The starting design is an antibody Fv modelled against a mostly helical surface of its target, a helix-turn-helix conjugative transposon-like domain-containing protein from the Terrabacteria group. All structures and binding effects described here are computed, and none has been measured in an experiment.

Target sequence: MDGQEKLLDYETIKAAVAGERWATEKVLAHYADYINELSTVEIRQANGKKKKVIDEDIRQRISLKLLEALPSFPLEQR

Starting design: VH: EVQLVESGAEVKKPGASVKVSCKASGYTFTFAYMTWVRQAPGQGLEWMGWILVLASKPNYAQRLQGRVTMTTDTSTSTAYMELRSLRSDDTAVYYCARDPVKISSDSDDRFAPWGQGTLVTVSS VL: DIQMTQSPSSLSASVGDRVTITCRASQSVSDSLNWYQQKPGKAPKLLISAASSLQSGVPSRFSGSGSGTDFTLTISSLQPDDFATYYCQQERKTPETFGQGTKLEIK

Predicted complex (target, then binder):
């Protein structure tokens, strides 16, 4: 398998641009690991150790930016 | 605790408009669909539409196009549904429901929570 | 619009019975199908999402099955708290239509 971004088909992107919920969720699921990685921050615990956690506000903002970028995807792939 | 609290019951005459509010607390308001569903007395559930809060882009049932407007105010965590040119068959309980945008398969529930419902009665 | 047709429209059953409610879509909705329970004067409560995924806090006697156009909600051993009206809803294509409901009454 040559990476997840090559599995997201034209029908799904078109439906997500049209706002269909199933397609929106499929796009976000396709990029979930990437979104979560970009949303991970370090916090300092009381014992002085650092811990990586997902910042939910960052995750939501990145996810929204991805959805806002969908209309710029080339939809005339035929 | 996650809550959706709707505005109080309303009585309207045919031709008027109604604007129902749905205030959210106990969760992040912004990354969710706010869905509106109505139920006429003794009848089933009718999907009216939803709005994706951050994007301010609504999707309405076709039979309501031109009469309905769904908006949000993120500063007050409140969603609004306005129905214009009311008819007697618009008499119903109007529900709002939060539907989070899923990024992964988590514990978030679909259509949970729901508001308590707002009775709108349209009569002459 | 995708039409959702439930069967039966009403059903009488006794505590302990196995109850089956069906939902048929006018075109394929894949597994994008929810089941709700509603009691008088209350908002609907989501029981099952994605045709078969039991929501947290919902008793395990509830189950869902099916895909495409034919879906089933099953209550394996009916309890007094289960007398309510049940709705299916598709989420494949807007408008995200509901079935007409199935009223489950005590026999």
């Amino acid at each position: 398998m040559d990476g997840q971004e090559k599995l997201l088909d034209y029908e799904t992107i078109k439906a997500a641009v049209a706002g269909e919920r199933w397609a929106t969720e499929k796009v976000l699921a396709h990029y979930a690991d990437y979104i979560n990685e970009l949303s991970t921050v370090e916090i300092r615990q009381a014992n002085g150790k650092k811990k990586k956690v997902i910042d939910e506000d960052i995750r939501q903002r990145i996810s929204l930016k991805l959805l806002e970028a969908l209309p710029s995807f080339p939809l005339e792939q035929r | 605790e996650v809550q959706l609290v709707e505005s109080g019951a309303e009585v309207k005459k045919p031709g008027a408009s109604v604007k129902v509010s749905c205030k959210a607390s106990g969760y992040t308001f912004t990354f969710a669909y706010m869905t509106w569903v109505r139920q006429a007395p003794g009848q089933g559930l009718e999907w009216m539409g939803w709005i994706l809060v951050l994007a301010s882009k609504p999707n309405y049932a076709q039979r309501l196009q031109g009469r309905v407007t769904m908006t949000t105010d993120t500063s007050t965590s409140t969603a609004y549904m306005e129905l214009r040119s009311l008819r007697s068959d618009d008499t119903a309980v109007y529900y709002c429901a939060r539907d989070p945008v899923k990024i992964s398969s988590d514990s978030d529930d679909r259509f949970a929570p729901w508001g308590q419902g707002t009775l709108v009665t349209v009569s002459s | 619009d995708i039409q959702m047709t439930q069967s039966p429209s009403s059903l009488s059953a006794s505590v302990g019975d196995r109850v089956t409610i069906t939902c048929r879509a006018s075109q394929s909705v894949s597994d994008s199908l929810n089941w709700y329970q509603q009691k008088p004067g209350k908002a609907p409560k989501l029981l099952i999402s994605a045709a078969s995924s039991l929501q947290s806090g919902v008793p395990s006697r509830f189950s869902g099955s099916g895909s495409g156009t034919d879906f089933t909600l099953t209550i394996s051993s009916l309890q007094p708290d289960d007398f309510a009206t049940y709705y299916c809803q598709q989420e494949r294509k807007t408008p995200e239509t509901f079935g007409q409901g199935t009223k489950l009454e005590i026999k």

Binder residues carry H: for the heavy chain or L: for the light chain, while target residues have no prefix. Numbering runs sequentially along each chain and follows no antibody scheme.

The target's Arg21 lies against H:Tyr33 and forms salt bridges with H:Asp99, L:Glu91 and L:Glu96. Around it, H:Trp50 rests on Gly19, L:Thr94 hydrogen-bonds to Glu20, L:Arg92 meets Trp22, and H:Arg110 pairs with Glu25. On another helix, H:Phe31, H:Leu54 and H:Ile103 cover a patch running from Arg59 to Leu64. Each round is compared with the reference, the best design so far.

Round 1 makes the substitution H:Y33P, and the variant is predicted to bind worse. In CDR-H1, H:Tyr33 lies against Arg21, whereas the proline variant cannot be placed reliably on the target. Proline removes the aromatic ring and constrains the backbone, and either could be responsible.

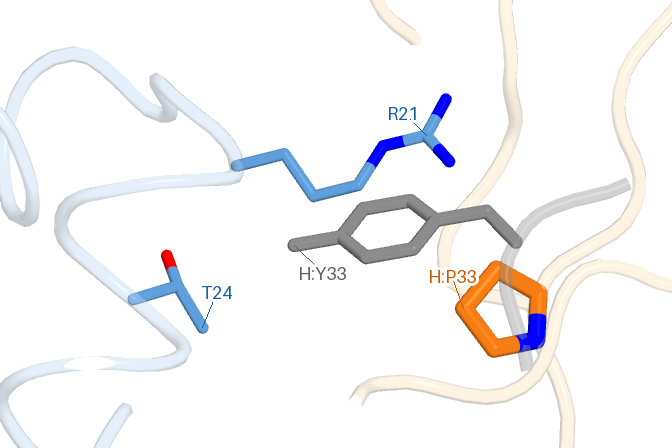
H:Y33P is overlaid on the earlier design's pose near Arg21 and Thr24, with the old side chain gray, the new one orange and target residues blue. The close-ups each come from a single predicted structure, whose polar contacts are dashed; the text counts only contacts that most of the models share.

Round 2 tries H:P100A in CDR-H3, which leaves predicted binding about the same. The proline only grazes Glu25, and alanine makes no lasting contact, so this side chain seems to contribute little. The starting design remains the reference.

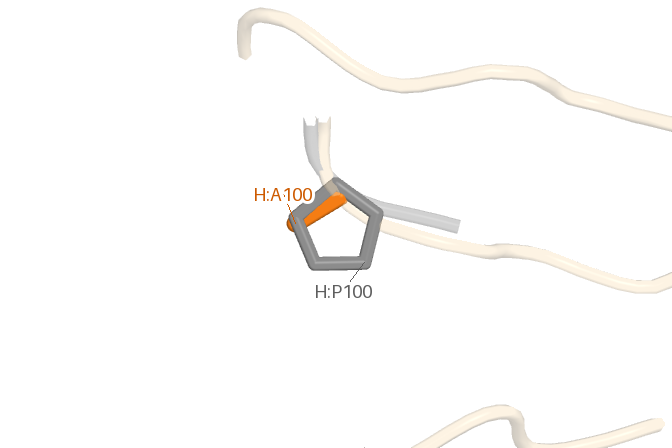
H:P100A is shown with no target residue near enough to draw.

In round 3, H:W50R and L:R92I together give what is expected to be a weaker binder. H:Trp50 in CDR-H2 normally covers Gly19, while L:Arg92 in CDR-L3 lies against Trp22 and makes a backbone hydrogen bond with it. The variant's binding position is uncertain, and neither substitution can be blamed alone.

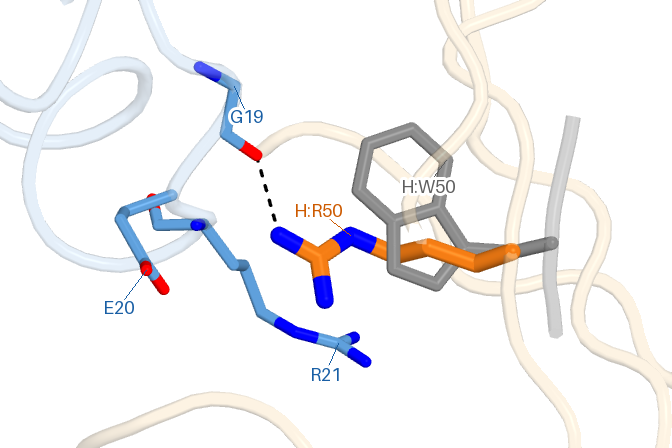
H:W50R is shown beside Gly19, Glu20 and Arg21.

Round 4 introduces H:F31L, which is predicted to bind about as well as the reference. The CDR-H1 phenylalanine spans Gln60, Ser63 and Leu64, but leucine retains only Ser63, and a hydrogen bond from L:Thr94 to Glu20 is also lost. A smaller hydrophobic group appears tolerable here, though it is not adopted.

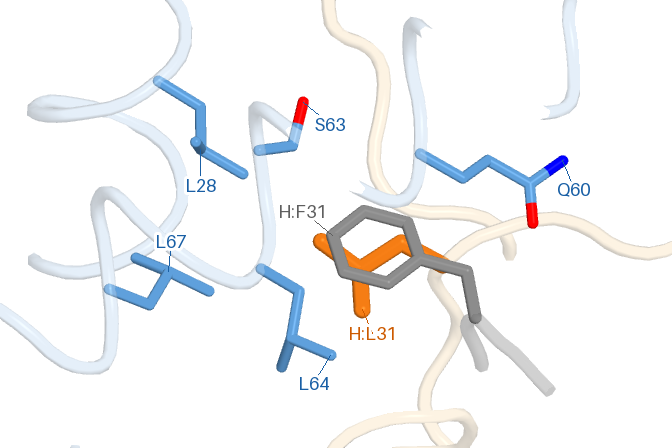
H:F31L is shown among Leu28, Gln60, Ser63, Leu64 and Leu67.

With H:D99L in round 5, expected binding is essentially unchanged. This CDR-H3 aspartate both touches Arg21 and forms a salt bridge with it, and leucine keeps the contact without the charge. That salt bridge therefore seems dispensable, perhaps because two light-chain glutamates also pair with Arg21. The reference stands.

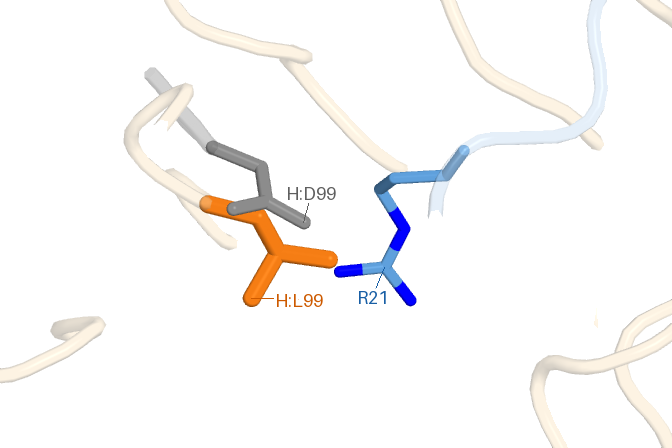
H:D99L is shown next to Arg21.

Round 6 combines H:A55M with L:R92L, and the pair is predicted to bind far worse. Beforehand, H:Ala55 in CDR-H2 just reaches Leu64 and L:Arg92 holds Trp22. Afterwards, no dependable arrangement of the complex emerges. Both this round and round 3 replace L:Arg92, which suggests that it matters, although neither isolates it.

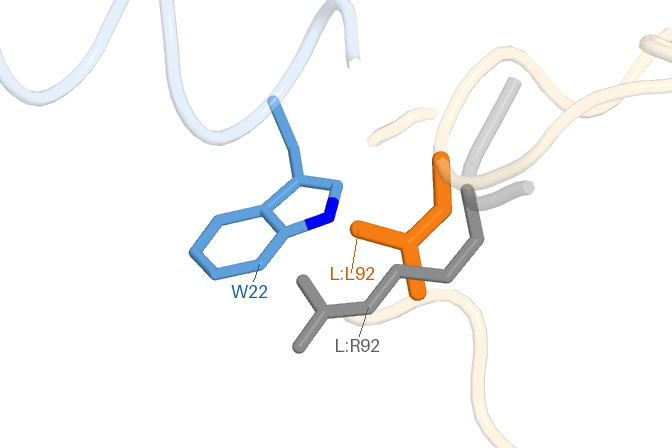
L:R92L is shown beside Trp22.

Round 7 tests H:V101L in CDR-H3, giving what is expected to be a stronger binder. Valine scarcely reaches Leu28, while leucine, one carbon longer, settles against it. Better burial of this hydrophobic surface is a plausible cause. Contacts shift elsewhere too: H:Thr30 gains a hydrogen bond to Gln60, H:Leu54 meets that same glutamine, and H:Phe31 trades Leu64 for Arg59. This variant becomes the reference.

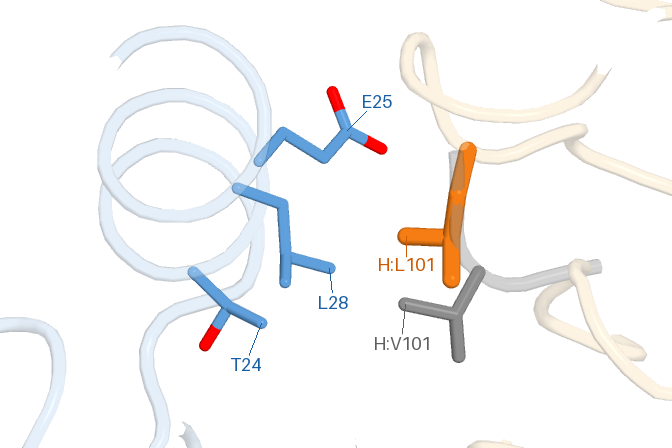
H:V101L is shown with Thr24, Glu25 and Leu28.

Round 8 makes H:L52Y, and predicted binding is far worse. The CDR-H2 leucine makes only glancing contact with Thr24 and Leu67, and the tyrosine variant has no well-defined placement. A loose contact need not mean room for any larger residue, and the ring with its polar hydroxyl may fit poorly here.

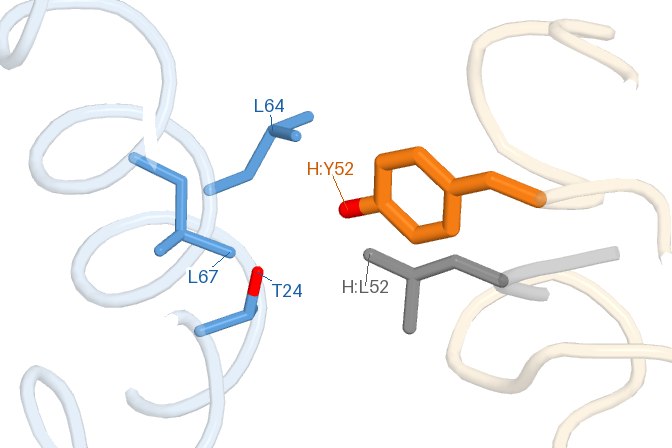
H:L52Y is shown near Thr24, Leu64 and Leu67.

In round 9, H:F31W plus H:S104G is predicted to bind much like the reference. Tryptophan keeps phenylalanine's contacts with Arg59 and Ser63, gives up Gln60, and reaches Glu56 with a hydrogen bond. In CDR-H3, glycine loses serine's faint contact with Arg59. Meanwhile H:Ile103 moves from Ala32 and Ile35 to Leu28 and Ala29, and H:Leu54 leaves Leu64. Gains and losses may cancel, and neither substitution is kept.

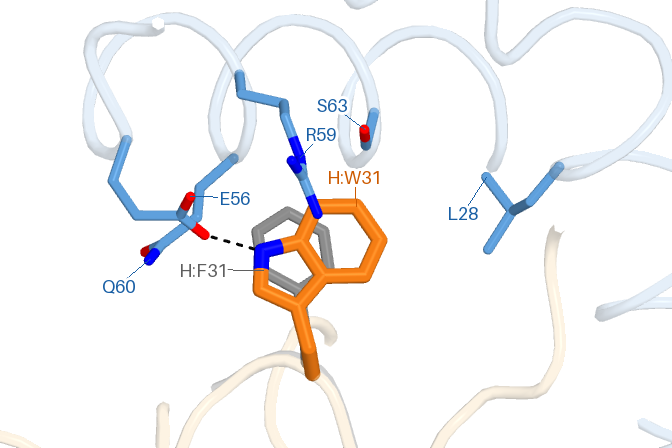
H:F31W is shown among Leu28, Glu56, Arg59, Gln60 and Ser63.

Round 10 introduces H:Y33V, which is expected to make a weaker binder. Valine still touches Arg21, but H:Leu101 loses Leu28, and H:Ile103 shifts onto that leucine from Ala32 and Ile35. Taken with round 1, this suggests that the tyrosine helps position the surrounding interface in a way these smaller residues cannot.

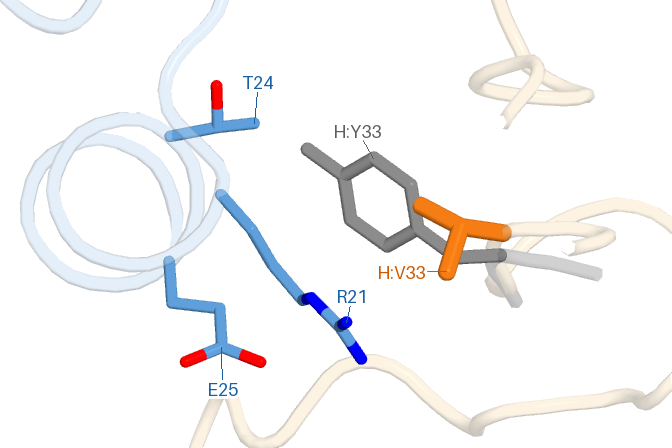
H:Y33V is shown with Arg21, Thr24 and Glu25.

Round 11 tries H:D99N, and the variant is predicted to bind better. Asparagine stays against Arg21 without the salt bridge, while the backbone hydrogen bond of H:Ile103 switches from Arg59 to Asn36. A neutral amide may be less costly to bury than a carboxylate. Since leucine brought no gain in an earlier reference, retaining aspartate's shape and polarity may also matter, though the contacts do not settle this. H:Asn99 is carried forward.

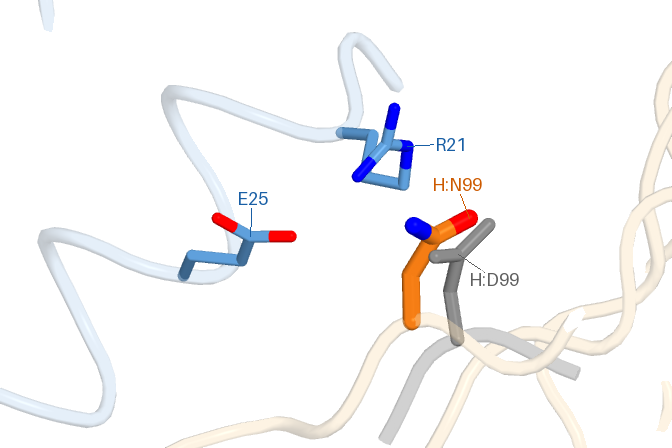
H:D99N is shown beside Arg21 and Glu25.

In round 12, H:L101Y yields what is expected to be a much weaker binder. Leucine lies against both Glu25 and Leu28, whereas tyrosine keeps only Leu28, and the bond between H:Ile103 and Asn36 disappears. The ring is probably too bulky for the loop to seat as before.

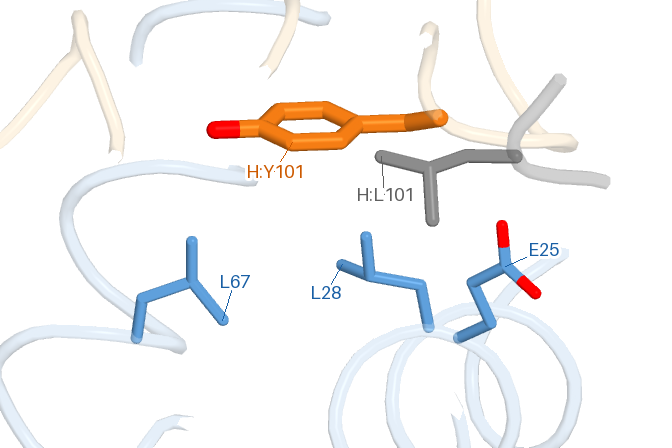
H:L101Y is shown with Glu25, Leu28 and Leu67.

Round 13 pairs H:K102S with L:E91F, and the result is predicted to bind better. In CDR-H3, the lysine only skims Leu28, Ala29 and Ala32, while serine makes backbone and side-chain hydrogen bonds with Glu25. In CDR-L3, phenylalanine replaces the salt bridge to Arg21 with packing against both Arg21 and Trp22, whose flat groups generally suit an aromatic neighbour. H:Tyr33 also gains a hydrogen bond to Thr24, and the H:Ile103 backbone bond returns from Asn36 to Arg59. Both substitutions enter the reference, with their separate contributions unknown.

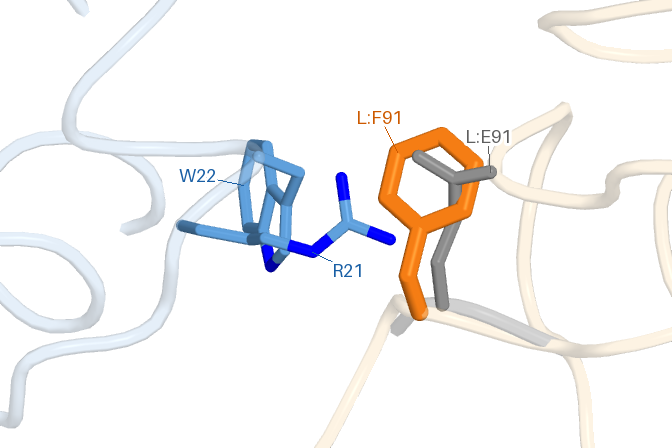
L:E91F is shown next to Arg21 and Trp22.

Round 14 combines H:L52F and L:F91M, with little change in predicted binding. H:Phe52 makes fuller contact with Thr24 and Leu67 than leucine does, but L:Met91 only brushes Arg21 and Trp22, which the ring had covered. Packing is also lost at H:Trp50, H:Leu101 and L:Glu96. One substitution may offset the other, and neither is retained. The tolerance of phenylalanine hints that the hydroxyl was the difficulty in round 8, although the surrounding sequences differ.

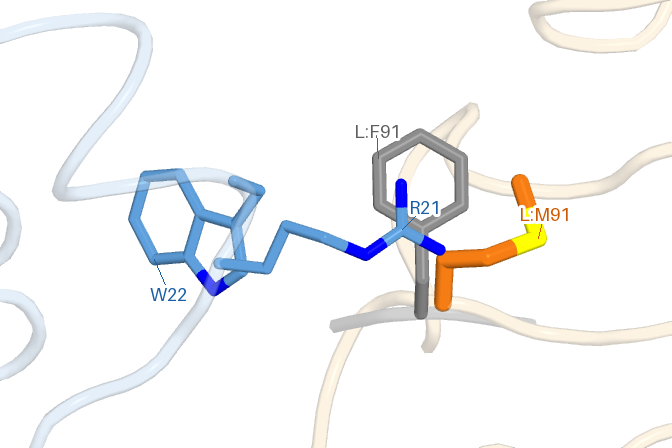
L:F91M is shown next to Arg21 and Trp22.

Round 15 makes H:A55L, which is predicted to bind worse. Where alanine hardly meets Leu64, leucine engages both Leu64 and Leu67, and new hydrogen bonds reach the target backbone at Val17 and Gly19. However, H:Leu54 leaves Gln60, H:Ser102 loses a hydrogen bond to Glu25, and H:Ile103 loses its bond to Arg59. The added bulk may shift the binder, gaining local contact at the expense of more useful interactions.

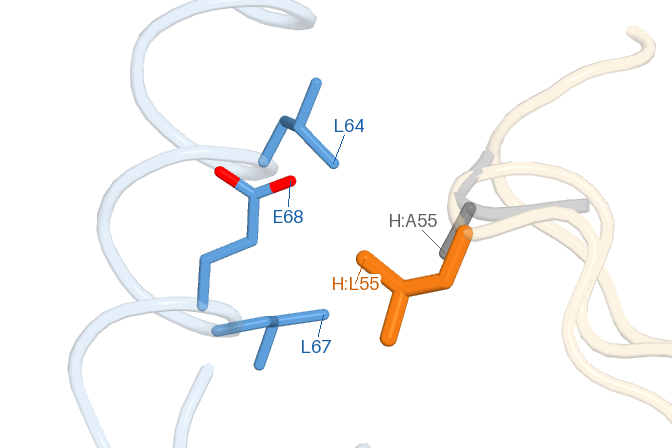
H:A55L is shown near Leu64, Leu67 and Glu68.

With H:F31Q in round 16, the design is expected to be a far weaker binder. Glutamine hydrogen-bonds to Glu56 but abandons the ring's packing across Arg59, Gln60 and Ser63. Hydrogen bonds from H:Tyr33 to Thr24 and from L:Thr94 to Glu20 also go. Because leucine and tryptophan were tolerated, this position seems to need nonpolar bulk, which can lie along the carbon atoms of even polar target residues.

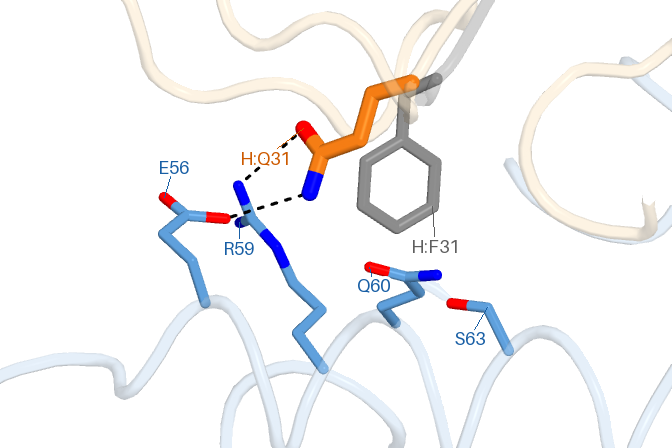
H:F31Q is shown among Glu56, Arg59, Gln60 and Ser63.

Round 17 tests H:L101P, and the variant is predicted to bind far worse. Leucine's contacts with Glu25 and Leu28 vanish, and proline makes no stable replacement. Next door, H:Ser102 rearranges its bonding to Glu25, while L:Thr94 loses its backbone bond with Glu20. Lost hydrophobic packing and a distorted loop are both plausible causes.

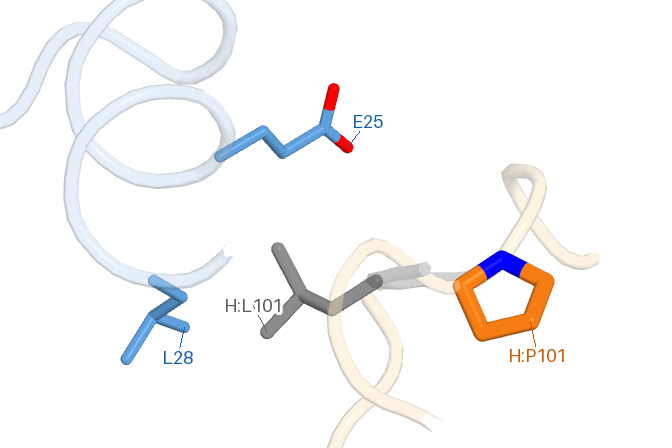
H:L101P is shown beside Glu25 and Leu28.

The best design overall is the reference from round 13, which carries H:D99N, H:V101L, H:K102S and L:E91F. It is predicted to bind far better than the starting design, and its interface is modelled with confidence.

Final design: VH: EVQLVESGAEVKKPGASVKVSCKASGYTFTFAYMTWVRQAPGQGLEWMGWILVLASKPNYAQRLQGRVTMTTDTSTSTAYMELRSLRSDDTAVYYCARNPLSISSDSDDRFAPWGQGTLVTVSS VL: DIQMTQSPSSLSASVGDRVTITCRASQSVSDSLNWYQQKPGKAPKLLISAASSLQSGVPSRFSGSGSGTDFTLTISSLQPDDFATYYCQQFRKTPETFGQGTKLEIK

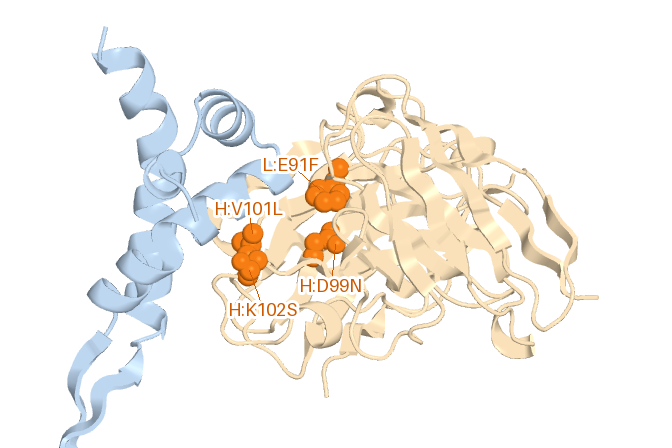
The whole final complex is shown with the target pale blue, the binder pale orange and side chains that differ from the start as orange spheres.

The predictions favor a binder that surrounds Arg21 with aromatic and neutral polar side chains, namely H:Tyr33, H:Trp50, L:Phe91 and H:Asn99, while L:Glu96 supplies a salt bridge. Beside them, L:Thr94 hydrogen-bonds to Glu20, and L:Arg92 holds Trp22 and pairs with Glu11. In CDR-H3, the preferred arrangement has a medium aliphatic residue, H:Leu101, on Leu28 and a small hydrogen-bonding one, H:Ser102, at Glu25, although the serine was tested only together with L:Phe91. H:Ile103 bridges Ala32, Ile35 and Arg59, and the hydrophobic H:Phe31 and H:Leu54 cover the helix from Arg59 to Leu64.

The same predictions discourage proline or valine in place of H:Tyr33, glutamine in place of H:Phe31, and proline or tyrosine in place of H:Leu101. They also favor keeping H:Ala55 small, avoiding tyrosine at H:Leu52 and, less certainly, preserving L:Arg92. On this surface, a new contact seems most useful when it fits without displacing the packing and hydrogen bonds around it.